# Fitting an antibody to a helix and loop of acylphosphatase

A protein helix poses an awkward chemical problem: its backbone hydrogen bonds are largely satisfied internally, so a binder must work mostly with side chains and the hollows between them. The site here, on an acylphosphatase from an unclassified Bacteroidota organism, mixed greasy and charged helical residues with a neighbouring loop. The binder was an antibody Fv.

Target sequence: MNSVSRVRIVITGNAQRVGFRHRAFQAAVALGITGKAMYVDQSLVIEAEGNDSDLGMFISWCHKGPAGSVIDNIEVVAIEKLHSKSFDIVSGVLAAKPLVTINV

Starting Fv: VH: QVQLLQSGAELVRPGSSVKISCKASGYTFTDYDMHWVKQRPGQGLEWIGQIRPADGNTHYNGNFRDKATLTADKSSSTAYMHLSSLTSEDSAVYFCAREDSSSFALDYWGQGTLVTVSA VL: DIQMTQSPASLSVSVGETVTITCRASENIYKLLIWYQQKQGKSPQLLVYAASNLADGVPSRFSGSGSGTQYSLKINSLQSEDFGSYYCQHILTPPGTFGAGTKLEIK

Predicted structure:
Amino acid sequence: MNSVSRVRIVITGNAQRVGFRHRAFQAAVALGITGKAMYVDQSLVIEAEGNDSDLGMFISWCHKGPAGSVIDNIEVVAIEKLHSKSFDIVSGVLAAKPLVTINV
Amino acid sequence: QVQLLQSGAELVRPGSSVKISCKASGYTFTDYDMHWVKQRPGQGLEWIGQIRPADGNTHYNGNFRDKATLTADKSSSTAYMHLSSLTSEDSAVYFCAREDSSSFALDYWGQGTLVTVSA
Amino acid sequence: DIQMTQSPASLSVSVGETVTITCRASENIYKLLIWYQQKQGKSPQLLVYAASNLADGVPSRFSGSGSGTQYSLKINSLQSEDFGSYYCQHILTPPGTFGAGTKLEIK
Repeated sequence: MNSVSRVRIVITGNAQRVGFRHRAFQAAVALGITGKAMYVDQSLVIEAEGNDSDLGMFISWCHKGPAGSVIDNIEVVAIEKLHSKSFDIVSGVLAAKPLVTINV
Repeated sequence: QVQLLQSGAELVRPGSSVKISCKASGYTFTDYDMHWVKQRPGQGLEWIGQIRPADGNTHYNGNFRDKATLTADKSSSTAYMHLSSLTSEDSAVYFCAREDSSSFALDYWGQGTLVTVSA
Repeated sequence: DIQMTQSPASLSVSVGETVTITCRASENIYKLLIWYQQKQGKSPQLLVYAASNLADGVPSRFSGSGSGTQYSLKINSLQSEDFGSYYCQHILTPPGTFGAGTKLEIK
């Protein structure tokens, strides 16, 4: 019933210009979501872990976005749980590297 | 006592526009998003869009992007929906509804505003 | 857009019967499923939120359940005031689409 899940959320648009990463941290803390948020090239990448309804609310928040956001695309993919204890901001902007697709 | 009081029925001609108001009372207007929902006679509910009154942020159903414009006046605690280029397909009852900040459900609804588009 | 498929479209039942209405989402909506009741000529009213939580003042004969893509609303021991239309809605992503509705009629 209250199972814990983890998702990767990839948001394209103007996330860096509107401070989306920090606002996502604030939303995650308010909802009890753990994981991390980072900028990768032009994207905001969030890993979010929590119970289904809280995770749903966090995903819903991401679709609405903070003030001034322009969201070109949001992709949400289920990923393996890590049992994260906090929600962390990864500073800076990372360069994208080819990733091996995990078969789920 | 949360209340959403909508403006009265409208009878309008094709090609014209109408602006429907939704006056909120009994709560802090800027703490809750406002949604708008269409219901054609004998039909189901259709989501039009939502507005966050605190900063004016909006989201629209694609079917209504060129039809509806949502605004909010914080000083009068009133949300508005402007419908343009009216056709007979726009004849419906239009509801405003408040989104609860905890559940994200539409917990309080206005009484509805009937818009009739008639030649 | 996430599509909500609600069934049945209508149901003719007697007072005292138990009714189940279902909604299927086209993708996982993470229990962000809302049920509304609309009596003829009135505004919709919130019934259930987050799939299974009863709104304040809703009789305990109503219950919601489900997860993932499949959800249901159950009405035990139907009362005369329960007749009307019922709608599900997801609120995961804009647009927050509604199911087509279920009209519950007296048999």

Residues are numbered sequentially along each chain, not by an antibody scheme. Every structure and binding outcome below was computed rather than measured. Each variant was compared with the parent sequence, meaning the best design up to that point.

At the start, the light chain lay along the target helix from Asp52 to His63, with light-chain Ile91 hydrogen-bonding through its backbone to target Ser60. The heavy chain reached across target Met57 and Lys64 to the loop at Gly65.

## 1. Light-chain K31S

The light-chain K31S variant was a keeper, predicted to bind better, and became the parent sequence. Lys31 had hydrogen-bonded to the backbone of target Met1 and rested against target Asp52, whereas serine only grazed Asp52 and Ser53. These thinner contacts did not explain the gain.

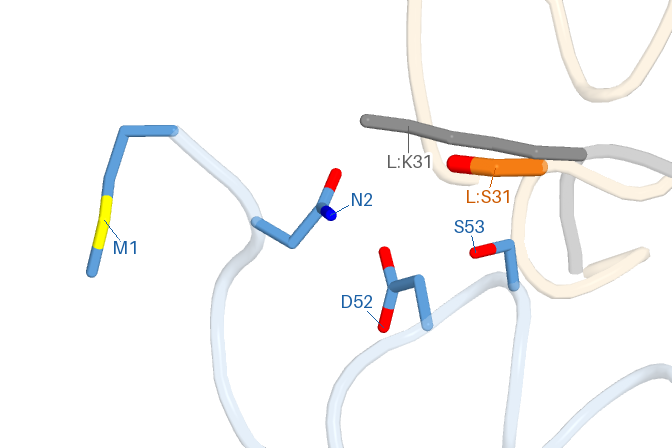
Light-chain K31S near target Met1, Asp52 and Ser53, with the old side chain gray, the new one orange and target residues blue. These views use one predicted model apiece and draw its polar contacts as dashes; the description keeps to bonds found in a majority of the models.

## 2. Light-chain Y30L

The binder was altered by light-chain Y30L, and its predicted grip loosened greatly. Tyr30 had covered target Val7, Leu55, Gly56 and Ile59; with leucine, the complex could not be placed reliably. Glycine leaves a flat opening on a helix, which a ring probably covered better than a branched side chain could.

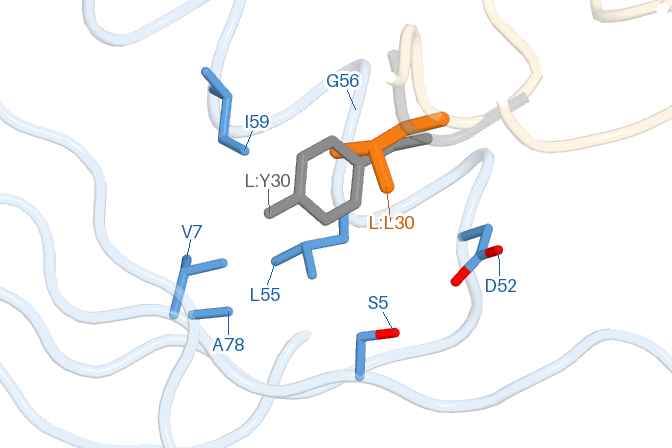
Light-chain Y30L beside target Val7, Leu55, Gly56 and Ile59.

## 3. Heavy-chain N57T with light-chain Y30D and L32F

With heavy-chain N57T and light-chain Y30D and L32F, the modelled hold was far looser. No dependable binding geometry emerged. Heavy-chain Asn57 had only skimmed target Lys64 and Ser69, while light-chain Leu32 had lain on target Gly56 and Met57. Replacing the Tyr30 ring with a charge on a greasy patch was a plausible cause, though it was not tested alone.

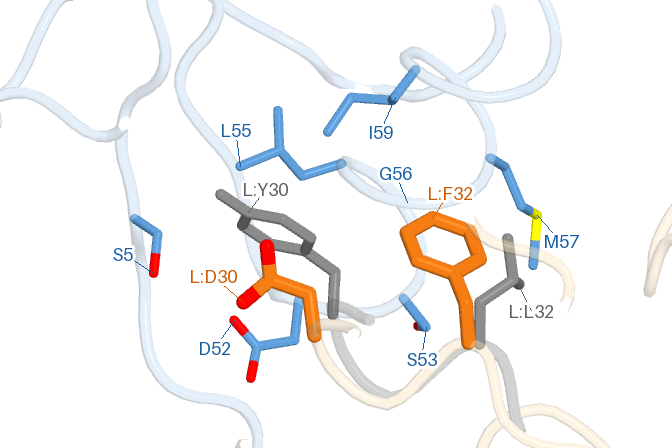
Light-chain Y30D and L32F, laid onto the earlier design's pose, near target Leu55, Gly56, Met57 and Ile59.

## 4. Heavy-chain R52N, H59E and E99Y

Under heavy-chain R52N, H59E and E99Y, the predicted interface became much weaker, and its arrangement uncertain. Arg52 had hydrogen-bonded to the backbone of target Gly65, Glu99 had formed a salt bridge with target Lys64, and His59 had brushed target His63 and Lys64. Asparagine lacks arginine's reach and tyrosine lacks glutamate's charge, so either loss could have mattered.

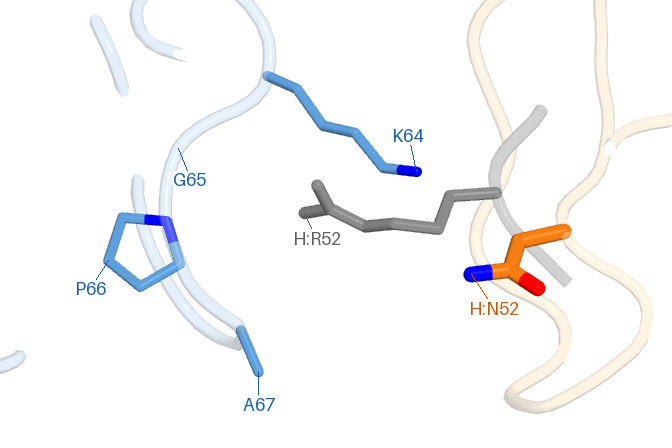
Heavy-chain R52N near target Lys64, Gly65, Pro66 and Ala67.

## 5. Light-chain Y30F

The light-chain Y30F variant brought no real gain or loss in predicted binding, and the parent sequence stayed. Phenylalanine covered target Val7, Leu55, Gly56 and Ile59 just as tyrosine had. Set beside the leucine result, this suggested that the ring mattered and its hydroxyl was dispensable.

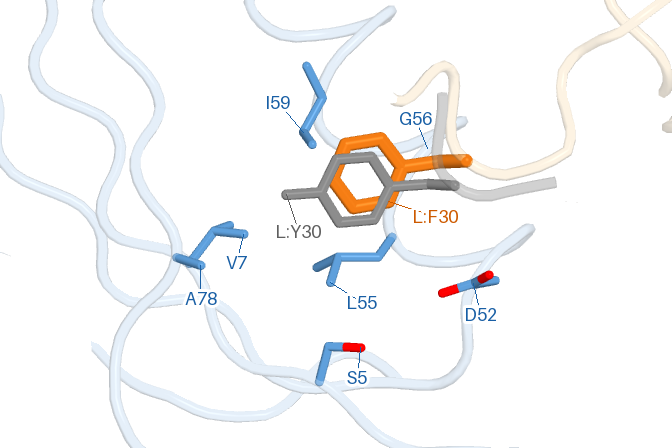
Light-chain Y30F beside target Val7, Leu55, Gly56 and Ile59.

## 6. Light-chain S31Y

Light-chain S31Y loosened the binder's predicted grip. Tyrosine pressed against target Asp52 and Ser53, which serine had scarcely reached, but neighbouring light-chain Tyr30 lost contact with target Val7. A bulky ring on this polar edge may have disturbed the more useful packing next door.

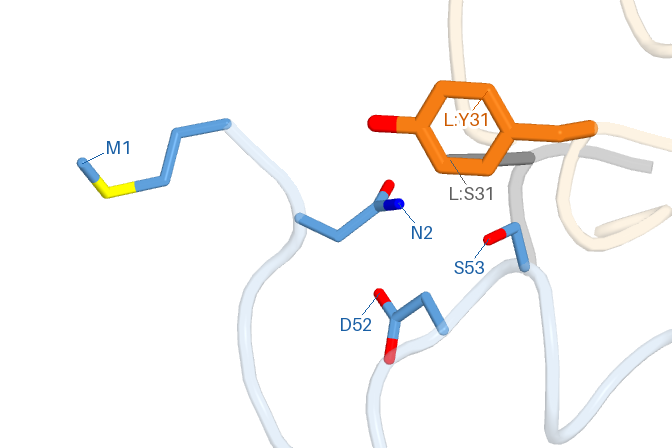
Light-chain S31Y near target Asp52 and Ser53.

## 7. Heavy-chain D55W and F104I with light-chain Y30R

The mutations were heavy-chain D55W and F104I with light-chain Y30R, and the computed hold was far looser. No trustworthy placement was found. Heavy-chain Asp55 had sat at the fringe of target Ala67 and Gly68, and heavy-chain Phe104 on target Met57 and Ser60. Removing the rings of both Phe104 and light-chain Tyr30 probably cost important packing, although the effects could not be separated.

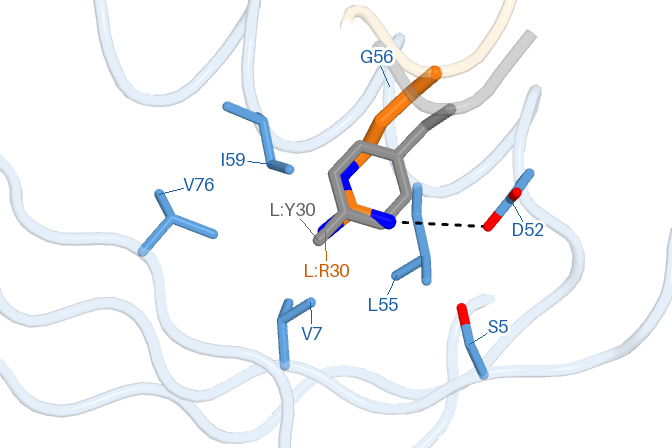
Light-chain Y30R beside target Val7, Leu55, Gly56 and Ile59.

## 8. Heavy-chain D55F with light-chain L32I

Under heavy-chain D55F and light-chain L32I, the modelled interface weakened sharply. Light-chain Ile32 kept leucine's contacts with target Gly56 and Met57, and heavy-chain Phe55 settled on target Ala67. However, heavy-chain Arg52 lost its hydrogen bond to the target Gly65 backbone and lay against target Lys64, bringing like charges together. The acidic Asp55 may have helped position that arginine, but neither mutation was isolated.

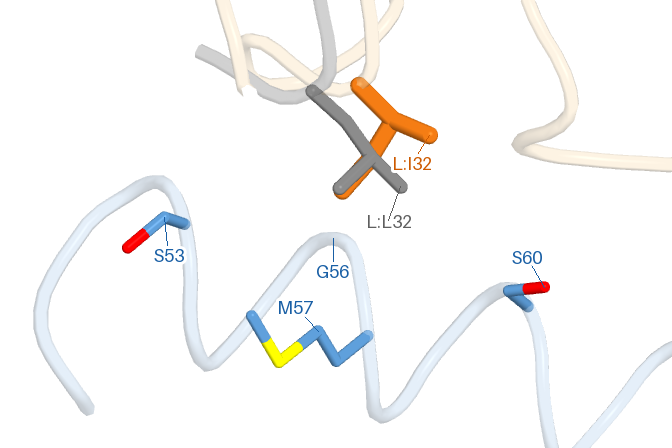
Light-chain L32I near target Gly56 and Met57.

## 9. Heavy-chain D33N

The heavy-chain D33N variant was predicted to bind about as well as the parent sequence and was not kept. Aspartate and asparagine both made only glancing contact with target Lys64, so the charge apparently contributed little in this setting. Elsewhere, light-chain Thr93 lost a hydrogen bond to target His63 without evident cost.

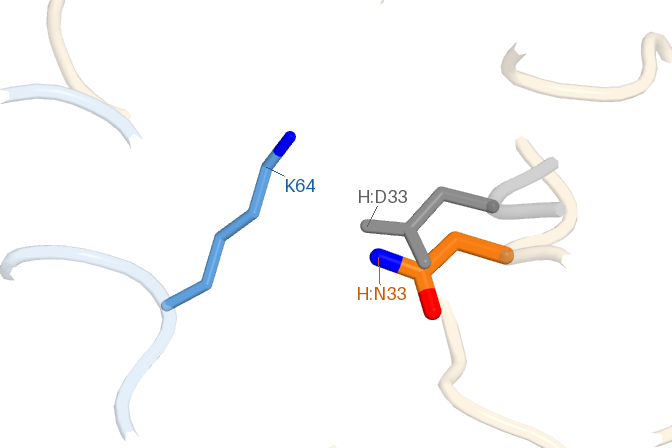
Heavy-chain D33N near target Lys64.

## 10. Light-chain L32Q and T93R

The binder was altered by light-chain L32Q and T93R. Its predicted grip tightened greatly, and both mutations entered the parent sequence. Gln32 preserved the packing on target Gly56 and Met57 and added a hydrogen bond to the target Ser53 backbone. Arg93 lay against target His63 without threonine's hydrogen bond, and light-chain Leu92 lost contact with target Gly56. Glutamine's ability to pack with its stem and bond with its tip offered an explanation, but the credit belonged to the pair.

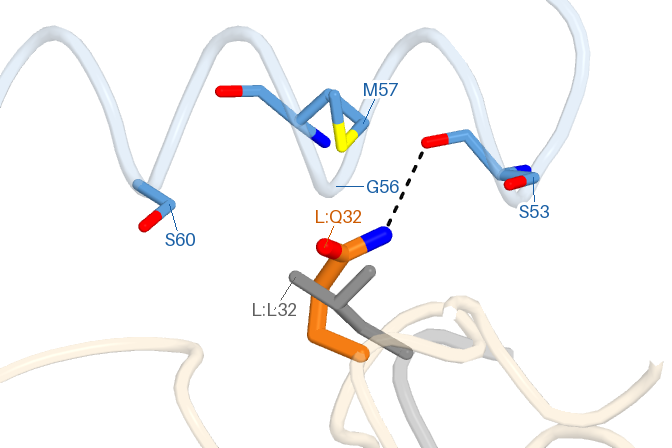
Light-chain L32Q near target Ser53, Gly56 and Met57.

## 11. Heavy-chain R52F and E99Y with light-chain Q32M

With heavy-chain R52F and E99Y and light-chain Q32M, the expected hold was looser. Heavy-chain Phe52 leaned on target Lys64 but could not make arginine's hydrogen bonds to the Lys64 and Gly65 backbone. Heavy-chain Tyr99 gave up the salt bridge and just grazed target Ser60, while heavy-chain Phe104 slipped off Lys64. Light-chain Met32 kept its packing but lost the bond to target Ser53. Light-chain Leu92 regained target Gly56, apparently too little to offset the polar losses.

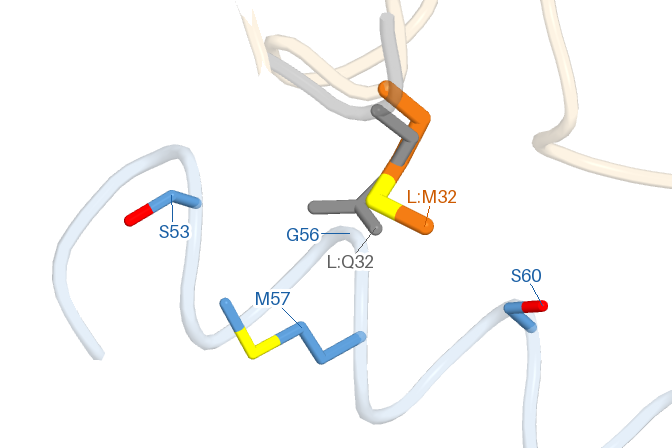
Light-chain Q32M near target Ser53, Gly56 and Met57.

## 12. Light-chain P94S

Under light-chain P94S, the predicted interface became weaker. Proline had touched target His63 only lightly, and serine made no lasting contact. So small a contact hardly explained the loss; proline's restraint on the backbone may have held this binder loop in a useful shape.

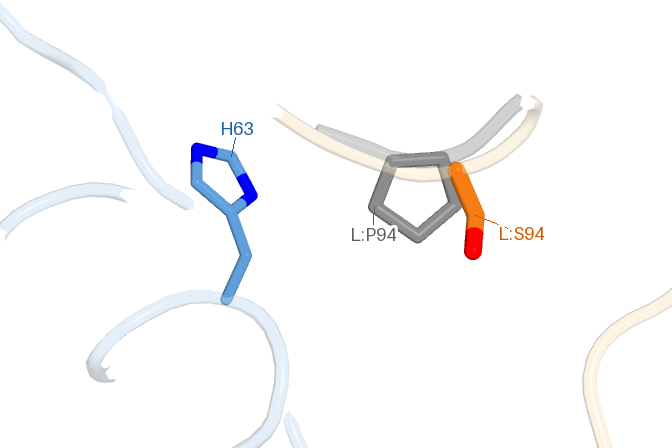
Light-chain P94S near target His63.

## 13. Heavy-chain F104L with light-chain R93T and P94T

The variant combining heavy-chain F104L with light-chain R93T and P94T was dropped, being predicted to bind worse. Heavy-chain Phe104 had spanned target Met57, Ser60, Trp61 and Lys64, whereas leucine reached only Met57. Light-chain Thr93 still packed on target His63, Thr94 touched it as lightly as proline had, and Leu92 recovered target Gly56. The smaller footprint at heavy-chain 104 was a likely contributor, as was losing the proline.

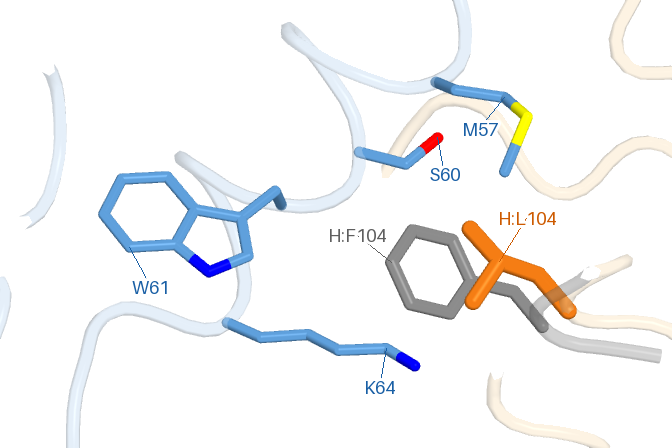
Heavy-chain F104L near target Met57, Ser60, Trp61 and Lys64.

## 14. Heavy-chain E99D with light-chain R93Y

Heavy-chain E99D with light-chain R93Y loosened the modelled grip. Heavy-chain Asp99 retained the salt bridge to target Lys64, and light-chain Tyr93 still lay on target His63. Heavy-chain Arg52 even gained a hydrogen bond to the target Ser69 backbone, and light-chain Leu92 regained target Gly56. The contacts left the decline unexplained.

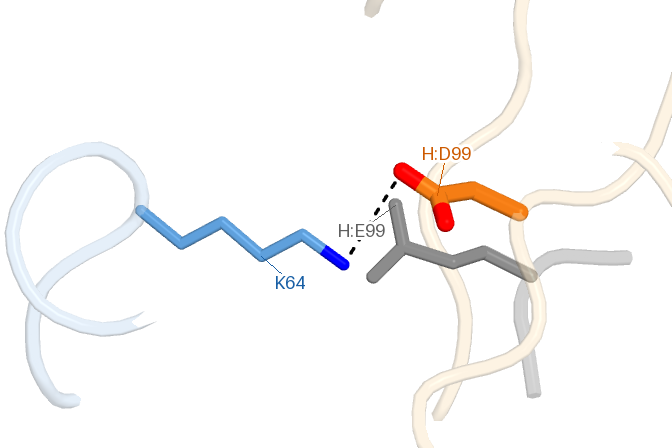
Heavy-chain E99D near target Lys64.

## 15. Heavy-chain F104Y with light-chain S31K and G96N

The mutations were heavy-chain F104Y with light-chain S31K and G96N. The predicted hold was tighter, and all were carried into the parent sequence. Heavy-chain Tyr104 packed on target Met57, Ser60 and Lys64, though no longer on Trp61. Light-chain Ser31 had by now been hydrogen-bonding to target Asp52; the restored lysine bonded instead to the target Met1 backbone and kept the packing on Ser53. Light-chain Asn96, like glycine, made no persistent target contact. No single mutation could be credited, and the return of lysine suggested that serine was not essential.

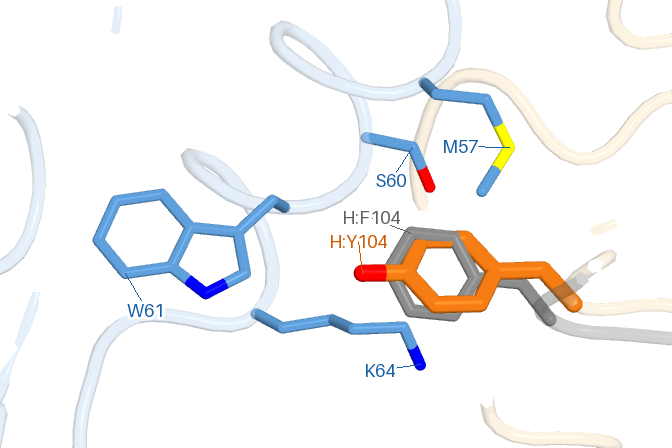
Heavy-chain F104Y near target Met57, Ser60, Trp61 and Lys64.

## 16. Heavy-chain S103A and Y104F with light-chain P94K

Under heavy-chain S103A and Y104F and light-chain P94K, the computed interface became far weaker. Heavy-chain Ala103 lost serine's faint contact with target Met57, and Phe104 held Met57 but not Ser60 or Lys64. Light-chain Pro94 had been resting on target His63, whereas lysine merely brushed the like-charged target Lys64. Since phenylalanine had served in earlier parent sequences, losing the proline was a reasonable, unproven suspect.

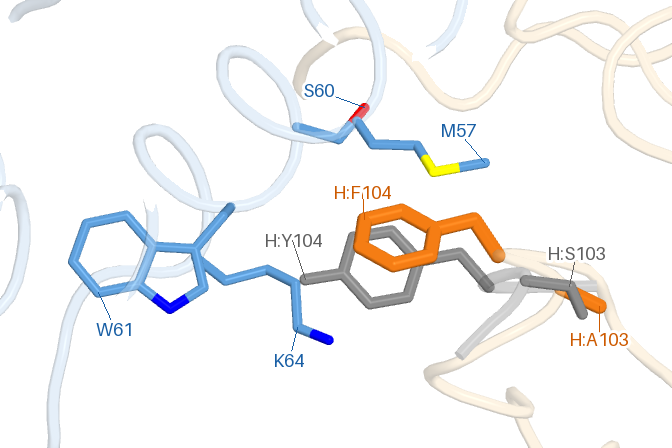
Heavy-chain Y104F and S103A near target Met57, Ser60, Trp61 and Lys64.

## 17. Heavy-chain E99Y

The heavy-chain E99Y variant was predicted to bind far worse and was discarded. Tyrosine packed against target Lys64 in place of the salt bridge, and heavy-chain Tyr104 lost its own contact with that lysine. Previously seen only in combinations, this mutation now stood alone, and the result suggested that a ring could not replace the complementary charge.

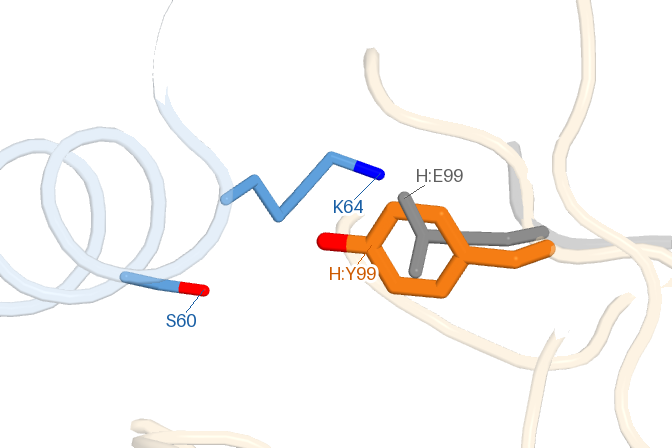
Heavy-chain E99Y near target Ser60 and Lys64.

## 18. Heavy-chain Y104L with light-chain L92Y

The binder was altered by heavy-chain Y104L and light-chain L92Y, and its predicted grip loosened. Heavy-chain Leu104 only skimmed target Met57, Ser60 and Lys64, where tyrosine had packed. Light-chain Tyr92 kept target Ile59 but lost Gly56. Both positions covered less of the helix, so either could have contributed.

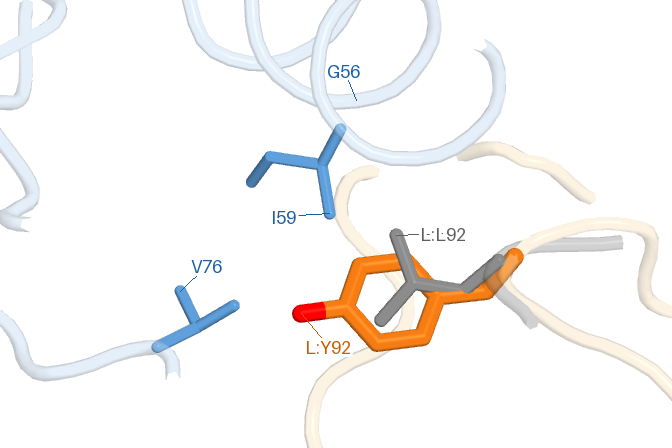
Light-chain L92Y near target Gly56, Ile59 and Val76.

## What the predictions favored

The best design was variant 15, predicted to bind far better than the starting Fv, with a confidently modelled interface. It differed from the start by heavy-chain F104Y and light-chain L32Q, T93R and G96N.

Final Fv: VH: QVQLLQSGAELVRPGSSVKISCKASGYTFTDYDMHWVKQRPGQGLEWIGQIRPADGNTHYNGNFRDKATLTADKSSSTAYMHLSSLTSEDSAVYFCAREDSSSYALDYWGQGTLVTVSA VL: DIQMTQSPASLSVSVGETVTITCRASENIYKQLIWYQQKQGKSPQLLVYAASNLADGVPSRFSGSGSGTQYSLKINSLQSEDFGSYYCQHILRPPNTFGAGTKLEIK

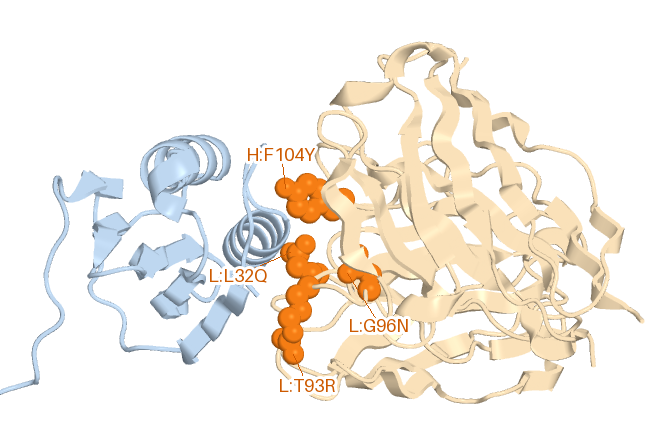
The whole final complex, with the target pale blue, the binder pale orange and side chains that differ from the start as orange spheres.

On the target helix, the predictions favored aromatic rings: tyrosine or phenylalanine at light-chain 30 over Leu55, Gly56 and Ile59, and a ring at heavy-chain 104 over Met57, Ser60 and Lys64. Light-chain Leu92 added packing on target Gly56 and Ile59. Light-chain Gln32, bonding to the target Ser53 backbone, and Arg93, lying on target His63, were favored as a pair, with light-chain Pro94 retained. Light-chain 31 accommodated serine or lysine, depending on context.

Around target Lys64, the predictions favored charge complementarity, above all from heavy-chain Glu99. In the final model, heavy-chain Asp33 also formed a salt bridge with that lysine, while heavy-chain Arg52 hydrogen-bonded to the target backbone from Lys64 to Pro66, and heavy-chain Asp55 to that of Gly68.

The clearest things to avoid, each predicted to weaken binding alone, were leucine at light-chain 30, tyrosine at light-chain 31, serine at light-chain 94 and tyrosine at heavy-chain 99. Combined mutations also argued, less directly, against aliphatic side chains at heavy-chain 104 and against replacing heavy-chain Arg52 or Asp55.